Mutating a minibinder against a DUF2513 protein

The target was a DUF2513 domain-containing protein from Adlercreutzia, or possibly one domain of it: MRRDMDLVRRILKDMAEAGGPLKASAFVTEGTTFEEVCYHFRIMDEAGLIKATVTYAGDAPYFAVASELTWEGNDFLATVESDTIWQKVKSRVAKATGDASFSVFKAVAVKMTEAAVMAGL

The starting design was a minibinder of 75 residues: SEEEYEKISAEHLKKLSKEQLILMLAYMDKIGAAVVLRKLKKSGNPDFKEIAKAAAKMADKELKKVILAVYREPQ

This is the structural model for those sequences.
């Protein structure tokens, strides 16, 4: 299963706005399966962006909740909250590497945010 | 289904913290919460009383009834 950075950003945005825990089922859409959301909750927890619990029945995830947006998760969201910056970050990373680590995504987002701030001065 | 929830292993539940168990129970559907809570009671989780009461406090009205009903079942 591949990371979907748009889903990552959506989870962070919704966590910041909700003021409380969100279930994985809240993110399931026609294009996004329950298993896919649970995968993202797990890897985002491992990366320290959120605190999440994923419950398994056998080998399959059965329930998941994202309970907390961490300091690191809030920091990342702040850098990519602008749709304009987000689209530029995704485009730049995809062009350069095709499939980049989270730390590369964050570094690119920070540089582009700095550039936007400096241009507005 | 209840049959699918029964596949949740006691081993996985032991890996979860008290806080994680409270959150899971407070946000599960009624069938899932009942199954998990019974598993915690049967396994002798030392925090069972605290977990059940805290989850009931967070849960919506209908789920709270289920949690409290299972909590009161004889062991």
């Amino acid at each position: 299963m591949r990371r979907d950075m748009d889903l990552v950003r959506r989870i962070l945005k919704d966590m910041a706005e909700a003021g409380g825990p969100l279930k994985a089922s809240a993110f399931v859409t026609e294009g996004t399966t329950f298993e896919e959301v649970c995968y993202h909750f797990r890897i985002m927890d491992e990366a320290g962006l959120i605190k999440a619990t994923v419950t398994y029945a056998g080998d399959a995830p059965y329930f998941a909740v994202a309970s907390e947006l961490t300091w690191e998760g809030n920091d990342f969201l702040a850098t990519v909250e602008s749709d304009t910056i987000w689209q530029k970050v995704k485009s730049r990373v995809a062009k350069a590497t095709g499939d980049a680590s989270f730390s590369v995504f964050k570094a690119v987002a920070v540089k582009m945010t700095e550039a936007a701030v400096m241009a507005g001065l | 289904s209840e049959e699918e929830y029964e596949k949740i292993s006691a081993e996985h539940l032991k890996k979860l913290s008290k806080e994680q168990l409270i959150l899971m129970l407070a946000y599960m559907d009624k069938i899932g919460a009942a199954v998990v809570l019974r598993k915690l009671k049967k396994s002798g989780n030392p925090d069972f009383k605290e977990i059940a009461k805290a989850a009931a406090k967070m849960a919506d009205k209908e789920l709270k009834k289920v949690i409290l009903a299972v909590y009161r079942e004889p062991q």

The site lay mostly on the target's strands, which contributed Thr53, Thr55, Tyr56, Ala57, Pro61, Tyr62, Phe63 and Val65. Phe34 from a helix and Pro21 and Lys23 from a loop completed it. Every verdict on binding came from a predicted score for the interface, and the structures too were computed rather than measured. Each design was made from, and compared with, the best one so far, called the parent.

1. Leu16Ala was inferior by the score to the starting design. The mutation cut a branched hydrophobic side chain in a binder loop down to a methyl group. Neither design could be placed reliably on the target, so no particular contact could be blamed.

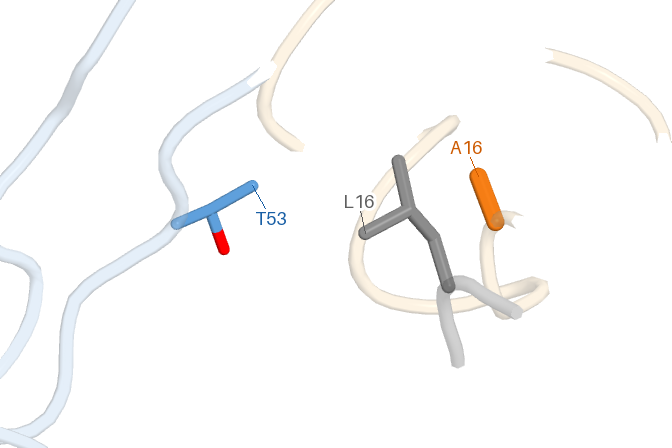
Leu16Ala is shown near target Thr53, with the old side chain in gray, the new one in orange and the target residue in blue. Only one of the repeated predictions is pictured each time, with dashes for its possible hydrogen bonds; some don't hold up in repeat predictions, and the text doesn't count them.

2. Tyr5Trp also scored as inferior. It exchanged a phenol in the binder's first helix for a larger indole, keeping the position aromatic. The binding pose was uncertain with either ring, and the starting design remained the parent.

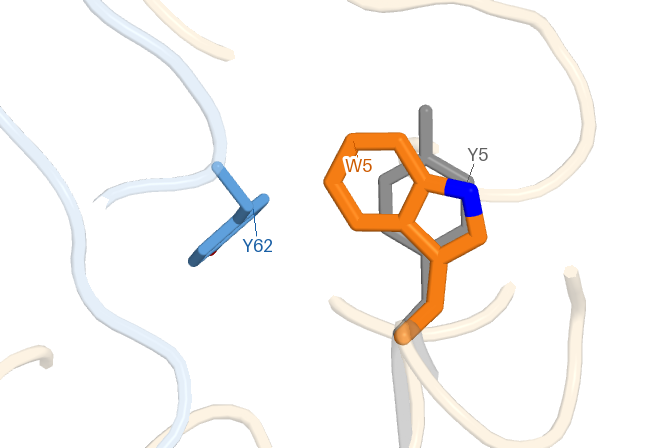
Tyr5Trp is shown beside target Tyr62.

3. With Tyr27Ala, the design was inferior by the score. Alanine suits a helix well, but here it removed a broad aromatic surface from the binder's third helix. That surface may have been useful, although neither model had a pose dependable enough to show how.

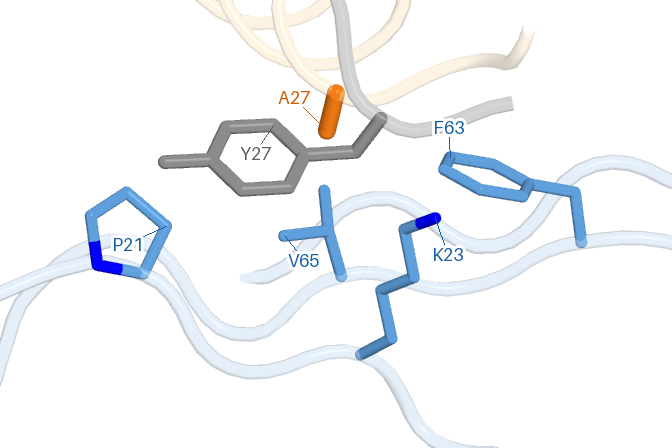
Tyr27Ala is shown with target Pro21, Lys23, Phe63 and Val65.

4. Leu16Phe gave a score inferior to the parent's. This loop position of the binder had now done worse with both a smaller and a larger side chain, suggesting some preference for leucine. The placement on the target remained unresolved.

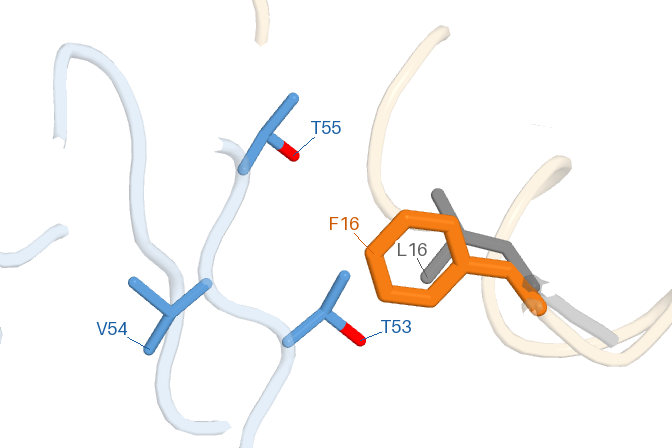
Leu16Phe appears alongside target Thr53, Val54 and Thr55.

5. Met24Glu + Pro74Ala proved inferior by the score. One mutation put a negative charge in place of a hydrophobic side chain in the binder's third helix, and the other removed a proline near its C terminus. With no trustworthy pose and both changes made together, their effects could not be separated.

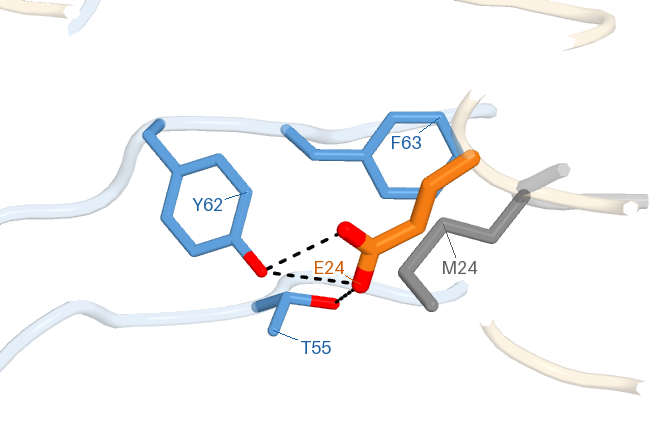
Met24Glu is shown with target Thr55, Tyr62 and Phe63.

6. The score rated Gln20Asn + Leu23Arg inferior. Both mutations lay in the binder's third helix, where one shortened an amide side chain and the other replaced a hydrophobic residue with a charged one. The model again failed to settle on a pose, leaving the decline unexplained.

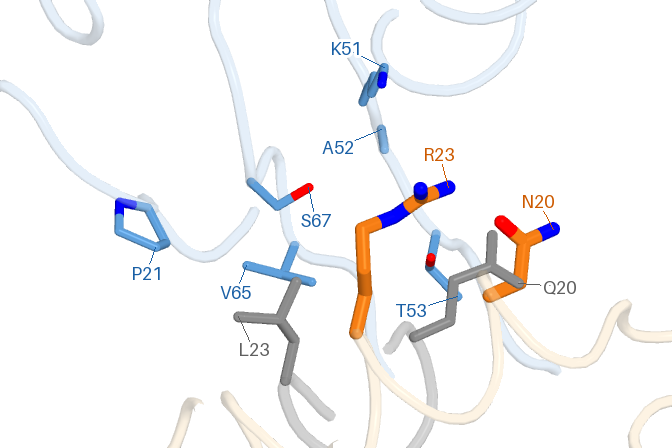
Gln20Asn + Leu23Arg is shown with target Pro21, Lys51, Ala52, Thr53, Val65 and Ser67.

7. Glu4Arg + Ala69Lys was far superior by the score. Unlike its parent, this design took up a well-defined position on the target. Arg4, in the binder's first helix, lay against target Phe34 and Tyr62, whereas Lys69, in the sixth helix, made no consistent contact. Arginine's long chain and flat, positively charged end generally suit aromatic rings better than glutamate's carboxylate does. Arg4 was therefore the likelier contributor, but the pair did not establish this. Both mutations were carried forward in the new parent.

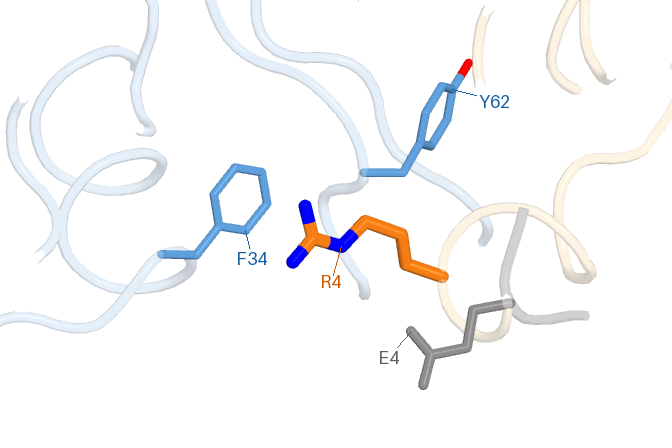
Glu4Arg is shown with target Phe34 and Tyr62, with the earlier binder superimposed on the new pose.

8. Gln20Leu was superior by the score and was kept in the parent. In the binder's third helix, glutamine had rested against target Thr53, while leucine only grazed Thr53 and Thr55. Elsewhere, binder His12 gave up its packing with target Ala57 and its hydrogen bond to the Gly58 backbone, and instead packed against and hydrogen-bonded to target Tyr62. Binder Leu23 gained packing with target Thr53, and binder Leu16 loosened from target Thr55. The benefit probably came from this resettling of the interface more than from the new leucine's own contacts.

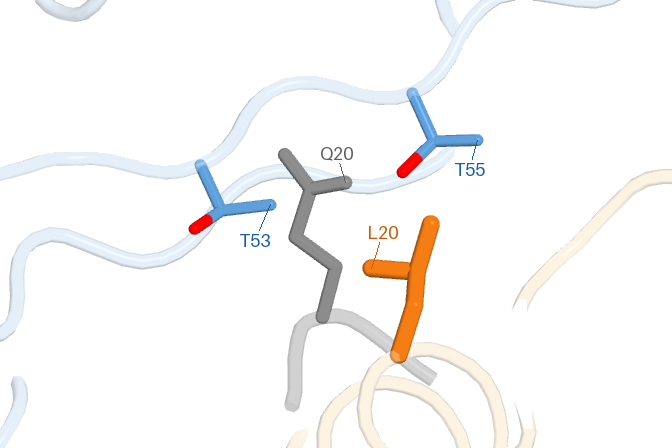
Gln20Leu appears beside target Thr53 and Thr55.

9. Met24Tyr + Tyr27Trp scored as far inferior to the new parent. Both enlarged side chains in the binder's third helix kept their target partners: Thr55, Tyr62 and Phe63 for position 24, and Pro21, Lys23, Phe63 and Val65 for position 27. Tyr24 even added a hydrogen bond to target Thr55, and binder Arg4 formed a salt bridge with target Glu35. However, binder Leu23 lost its packing with target Thr53 and Val65, as did binder Met28 with target Tyr62. The bulkier rings may have held their neighbors off the surface.

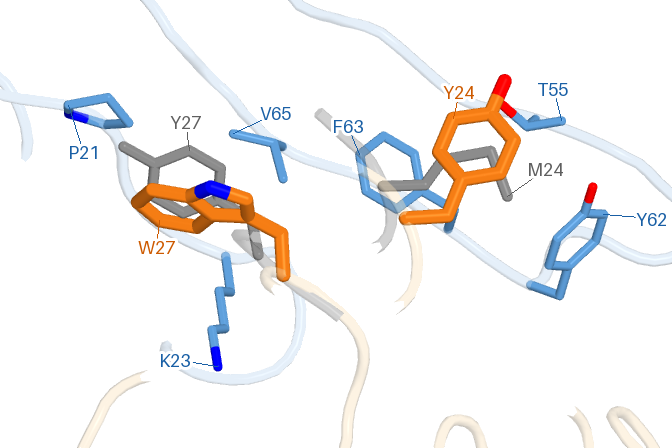
Met24Tyr + Tyr27Trp is shown with target Pro21, Lys23, Thr55, Tyr62, Phe63 and Val65.

10. Arg4Lys was far inferior by the score. Where the binder's arginine had packed against target Phe34 and Tyr62, lysine merely brushed Phe34 and Pro61. Since both side chains are positive, charge alone was evidently insufficient. The likely missing feature was the planar guanidinium group, which offers a ring a broader surface than lysine's amino group does.

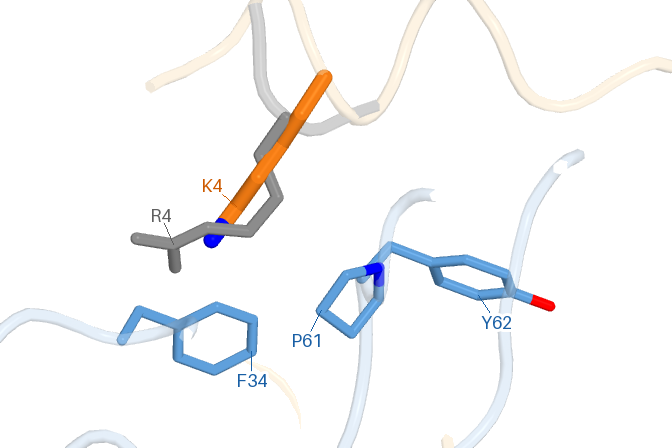
Arg4Lys is shown with target Phe34, Pro61 and Tyr62.

11. For Lys7Arg + Tyr27Glu, the score was far inferior. In the parent, binder Lys7 had made only glancing contact with target Ala57, while binder Tyr27 had lain across target Pro21, Lys23, Phe63 and Val65. The variant had no reliable pose. Offering a carboxylate to that largely nonpolar patch was a plausible cause, though neither mutation was tested alone.

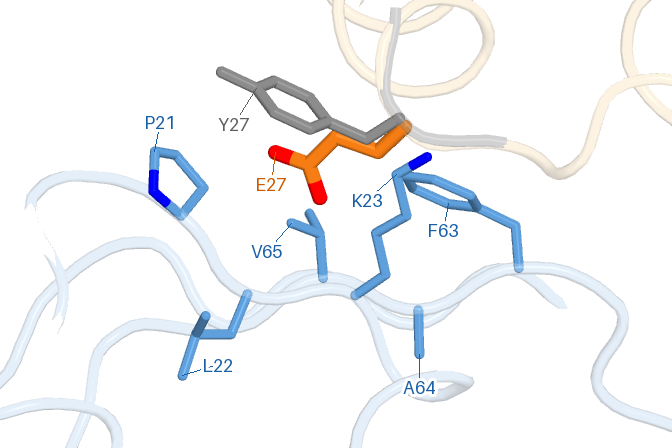
Tyr27Glu is shown with target Pro21, Lys23, Phe63 and Val65, with the variant overlaid on the parent's pose.

12. Met24Leu left the design far inferior by the score. Leucine still packed against target Tyr62 and Phe63, but lost the contact that the binder's methionine had made with target Thr55. The two side chains are similar in size and both hydrophobic, so shape seemed to matter. Methionine's flexible, unbranched chain can extend where the forked end of leucine cannot.

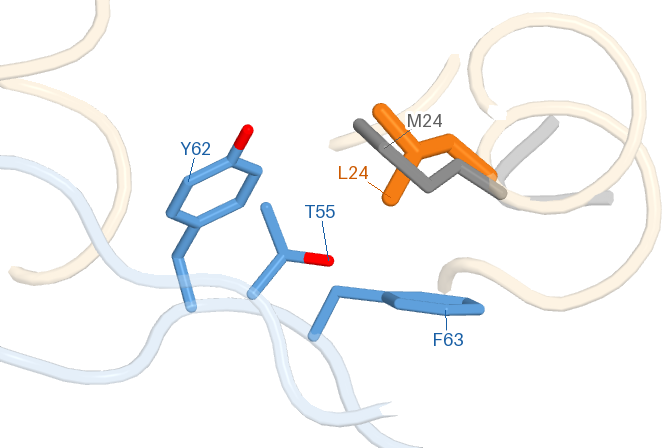
Met24Leu appears with target Thr55, Tyr62 and Phe63.

13. Arg4Leu likewise scored as far inferior. The binder's leucine retained packing against target Tyr62 but no longer engaged target Phe34. A short hydrophobic side chain apparently could not span these rings, one on a strand and the other on a helix, as arginine had.

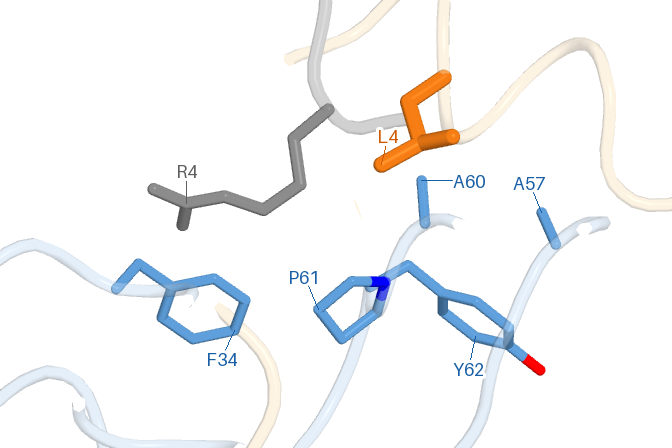
Arg4Leu is shown with target Phe34, Ala57, Ala60, Pro61 and Tyr62.

14. By the score, Arg4Leu + Leu13Val was inferior to the parent. Binder Leu4 again held target Tyr62 and missed Phe34. In the binder's second helix, Leu13 had lightly touched target Tyr62, and the shorter valine made no lasting contact. The setback was smaller than with Arg4Leu alone, a difference that the contacts did not explain.

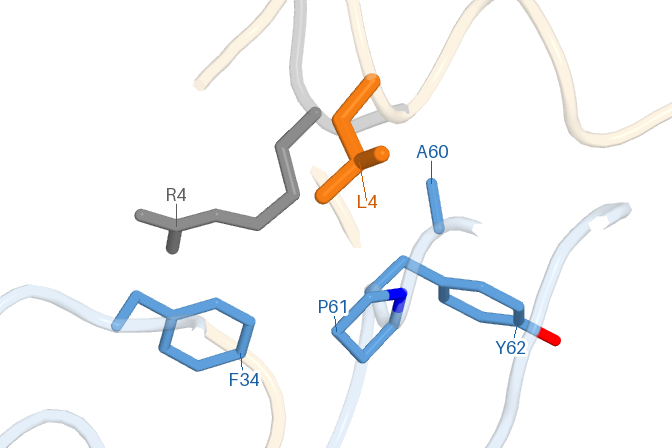
The Arg4Leu mutation of this pair is shown with target Phe34, Ala60, Pro61 and Tyr62.

15. Leu16Ile + Tyr27His came out far inferior by the score, and the binder could no longer be placed with confidence. Its Leu16 had only skimmed target Thr55 and Tyr62, whereas its Tyr27 had covered the patch around target Phe63 and Val65. Histidine's smaller, more polar ring may have covered that patch poorly, but a cost from isoleucine in the loop could not be excluded.

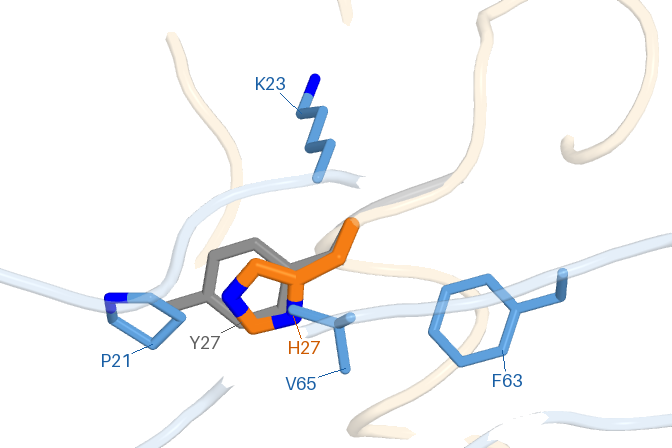
Tyr27His is shown with target Pro21, Lys23, Phe63 and Val65, with the variant superimposed on the parent's pose.

16. Met24Tyr on its own was far inferior by the score. The binder's methionine had fitted against target Thr55, Tyr62 and Phe63, but with tyrosine no dependable pose emerged. This mutation was thus harmful even without the tryptophan of design 9. Together with Met24Leu, it suggested that the position needed a slender, adaptable side chain.

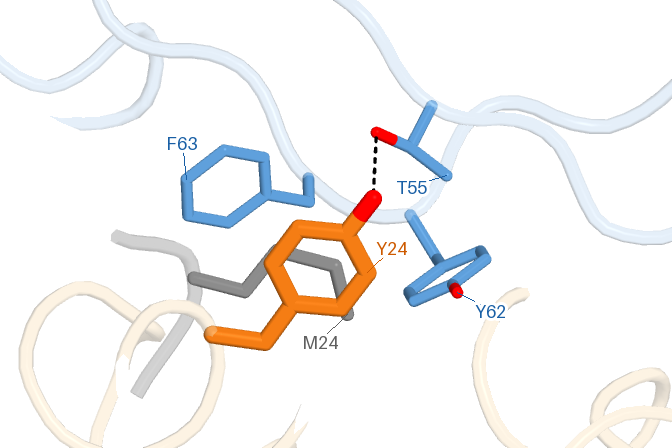
Met24Tyr appears beside target Thr55, Tyr62 and Phe63.

17. The score for Ile8Trp was far inferior. Isoleucine, in a binder loop, had packed against target Tyr62, and its replacement left the pose uncertain. Binder Arg4, His12 and Met24 also gathered around that tyrosine, so there may have been too little room for an indole ring.

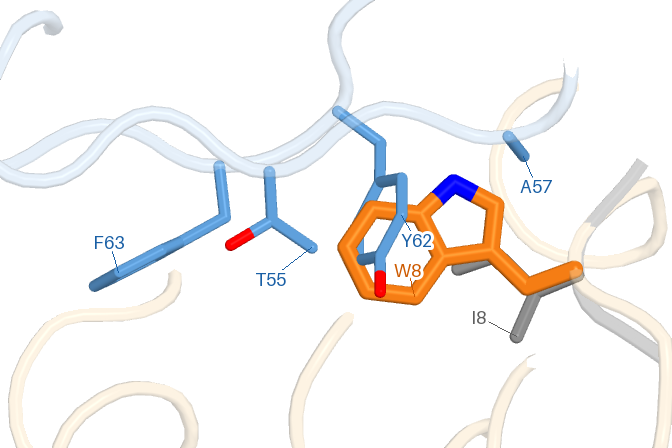
Ile8Trp is shown with target Thr55, Ala57, Tyr62 and Phe63, with the variant overlaid on the parent's pose.

18. Arg4Ile + Leu20Tyr was far inferior by the score. Binder Ile4 packed against target Ala57, Ala60 and Tyr62 but gave up Phe34. Binder Tyr20 engaged the target more closely than leucine had, packing against Thr53, Thr55 and Phe63 and hydrogen-bonding to Thr55. Meanwhile binder Leu23, Met24 and Tyr27 lost their packing with target Thr53, Thr55 and Val65, respectively. As in design 9, a large ring may have made contacts at its neighbors' expense, although the loss of arginine could also have accounted for the result.

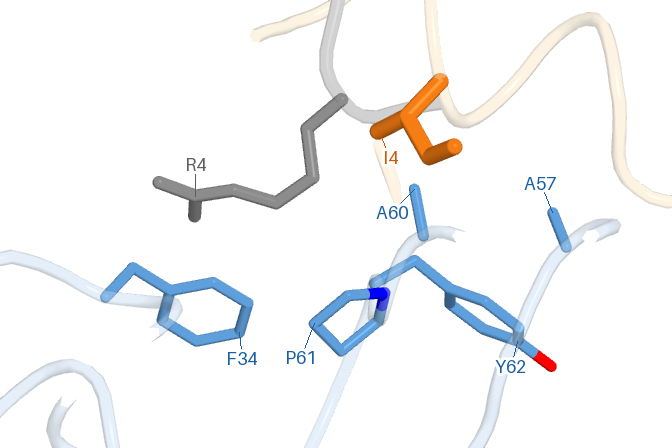
Arg4Ile is shown with target Phe34, Ala57, Ala60, Pro61 and Tyr62.

19. Arg4Lys + Tyr27Ile produced a far inferior score and no reliable pose. Lysine alone had already been a poor substitute for the binder's arginine against target Phe34 and Tyr62. Isoleucine probably lacked the breadth of tyrosine across target Pro21, Lys23, Phe63 and Val65, but its share of the loss was not isolated.

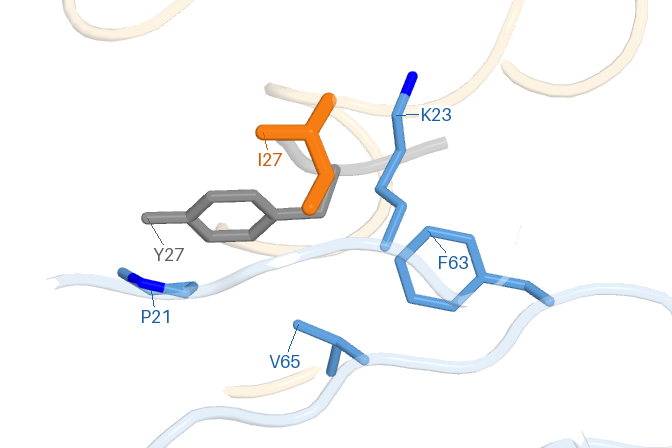
Tyr27Ile appears with target Pro21, Lys23, Phe63 and Val65.

The best design overall was design 8, which carried Glu4Arg + Gln20Leu + Ala69Lys. It was far superior to the start by the score and had a confidently predicted interface.

Its sequence was: SEERYEKISAEHLKKLSKELLILMLAYMDKIGAAVVLRKLKKSGNPDFKEIAKAAAKMADKELKKVILKVYREPQ

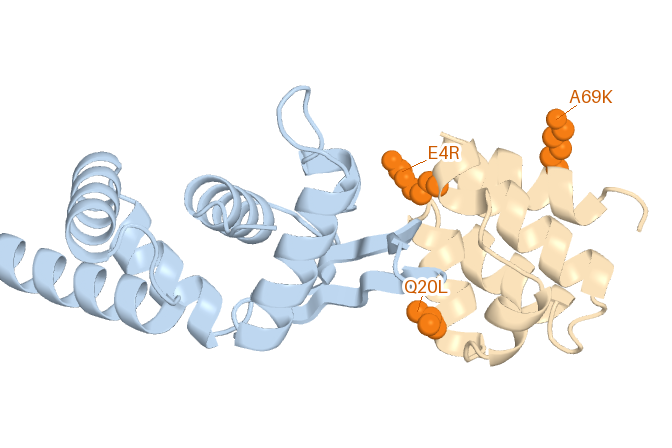
The final complex is shown with the target in pale blue, the binder in pale orange and the side chains that differ from the start as orange spheres.

The modelled interface centered on the target's aromatic residues. Binder Arg4, Tyr5, Ile8, His12, Met24 and Met28 surrounded target Tyr62, with His12 supplying a hydrogen bond, while binder Met24, Tyr27 and Met28 covered target Phe63. Binder Leu23 rested on target Thr53 and Val65, and binder Asp60 formed a salt bridge with target Lys23. The roles of binder His12, Met28 and Asp60 were never tested by mutation, nor was Lys69 examined separately.

On the binder, the predictions favored arginine at position 4 to span target Phe34 and Tyr62, a compact hydrophobic residue such as isoleucine at 8, and flexible methionine at 24. They preferred leucine to glutamine at 20, apparently for its effect on neighboring contacts. They were also consistent with keeping tyrosine at 27, although most replacements there came with a second mutation. They disfavored lysine or short aliphatic residues at 4, tryptophan at 8, and branched or aromatic residues at 24. Designs with bulkier rings along the third helix were predicted to fare worse even when they gained a hydrogen bond, which suggested that this target rewarded close packing along that helix more than any added contact.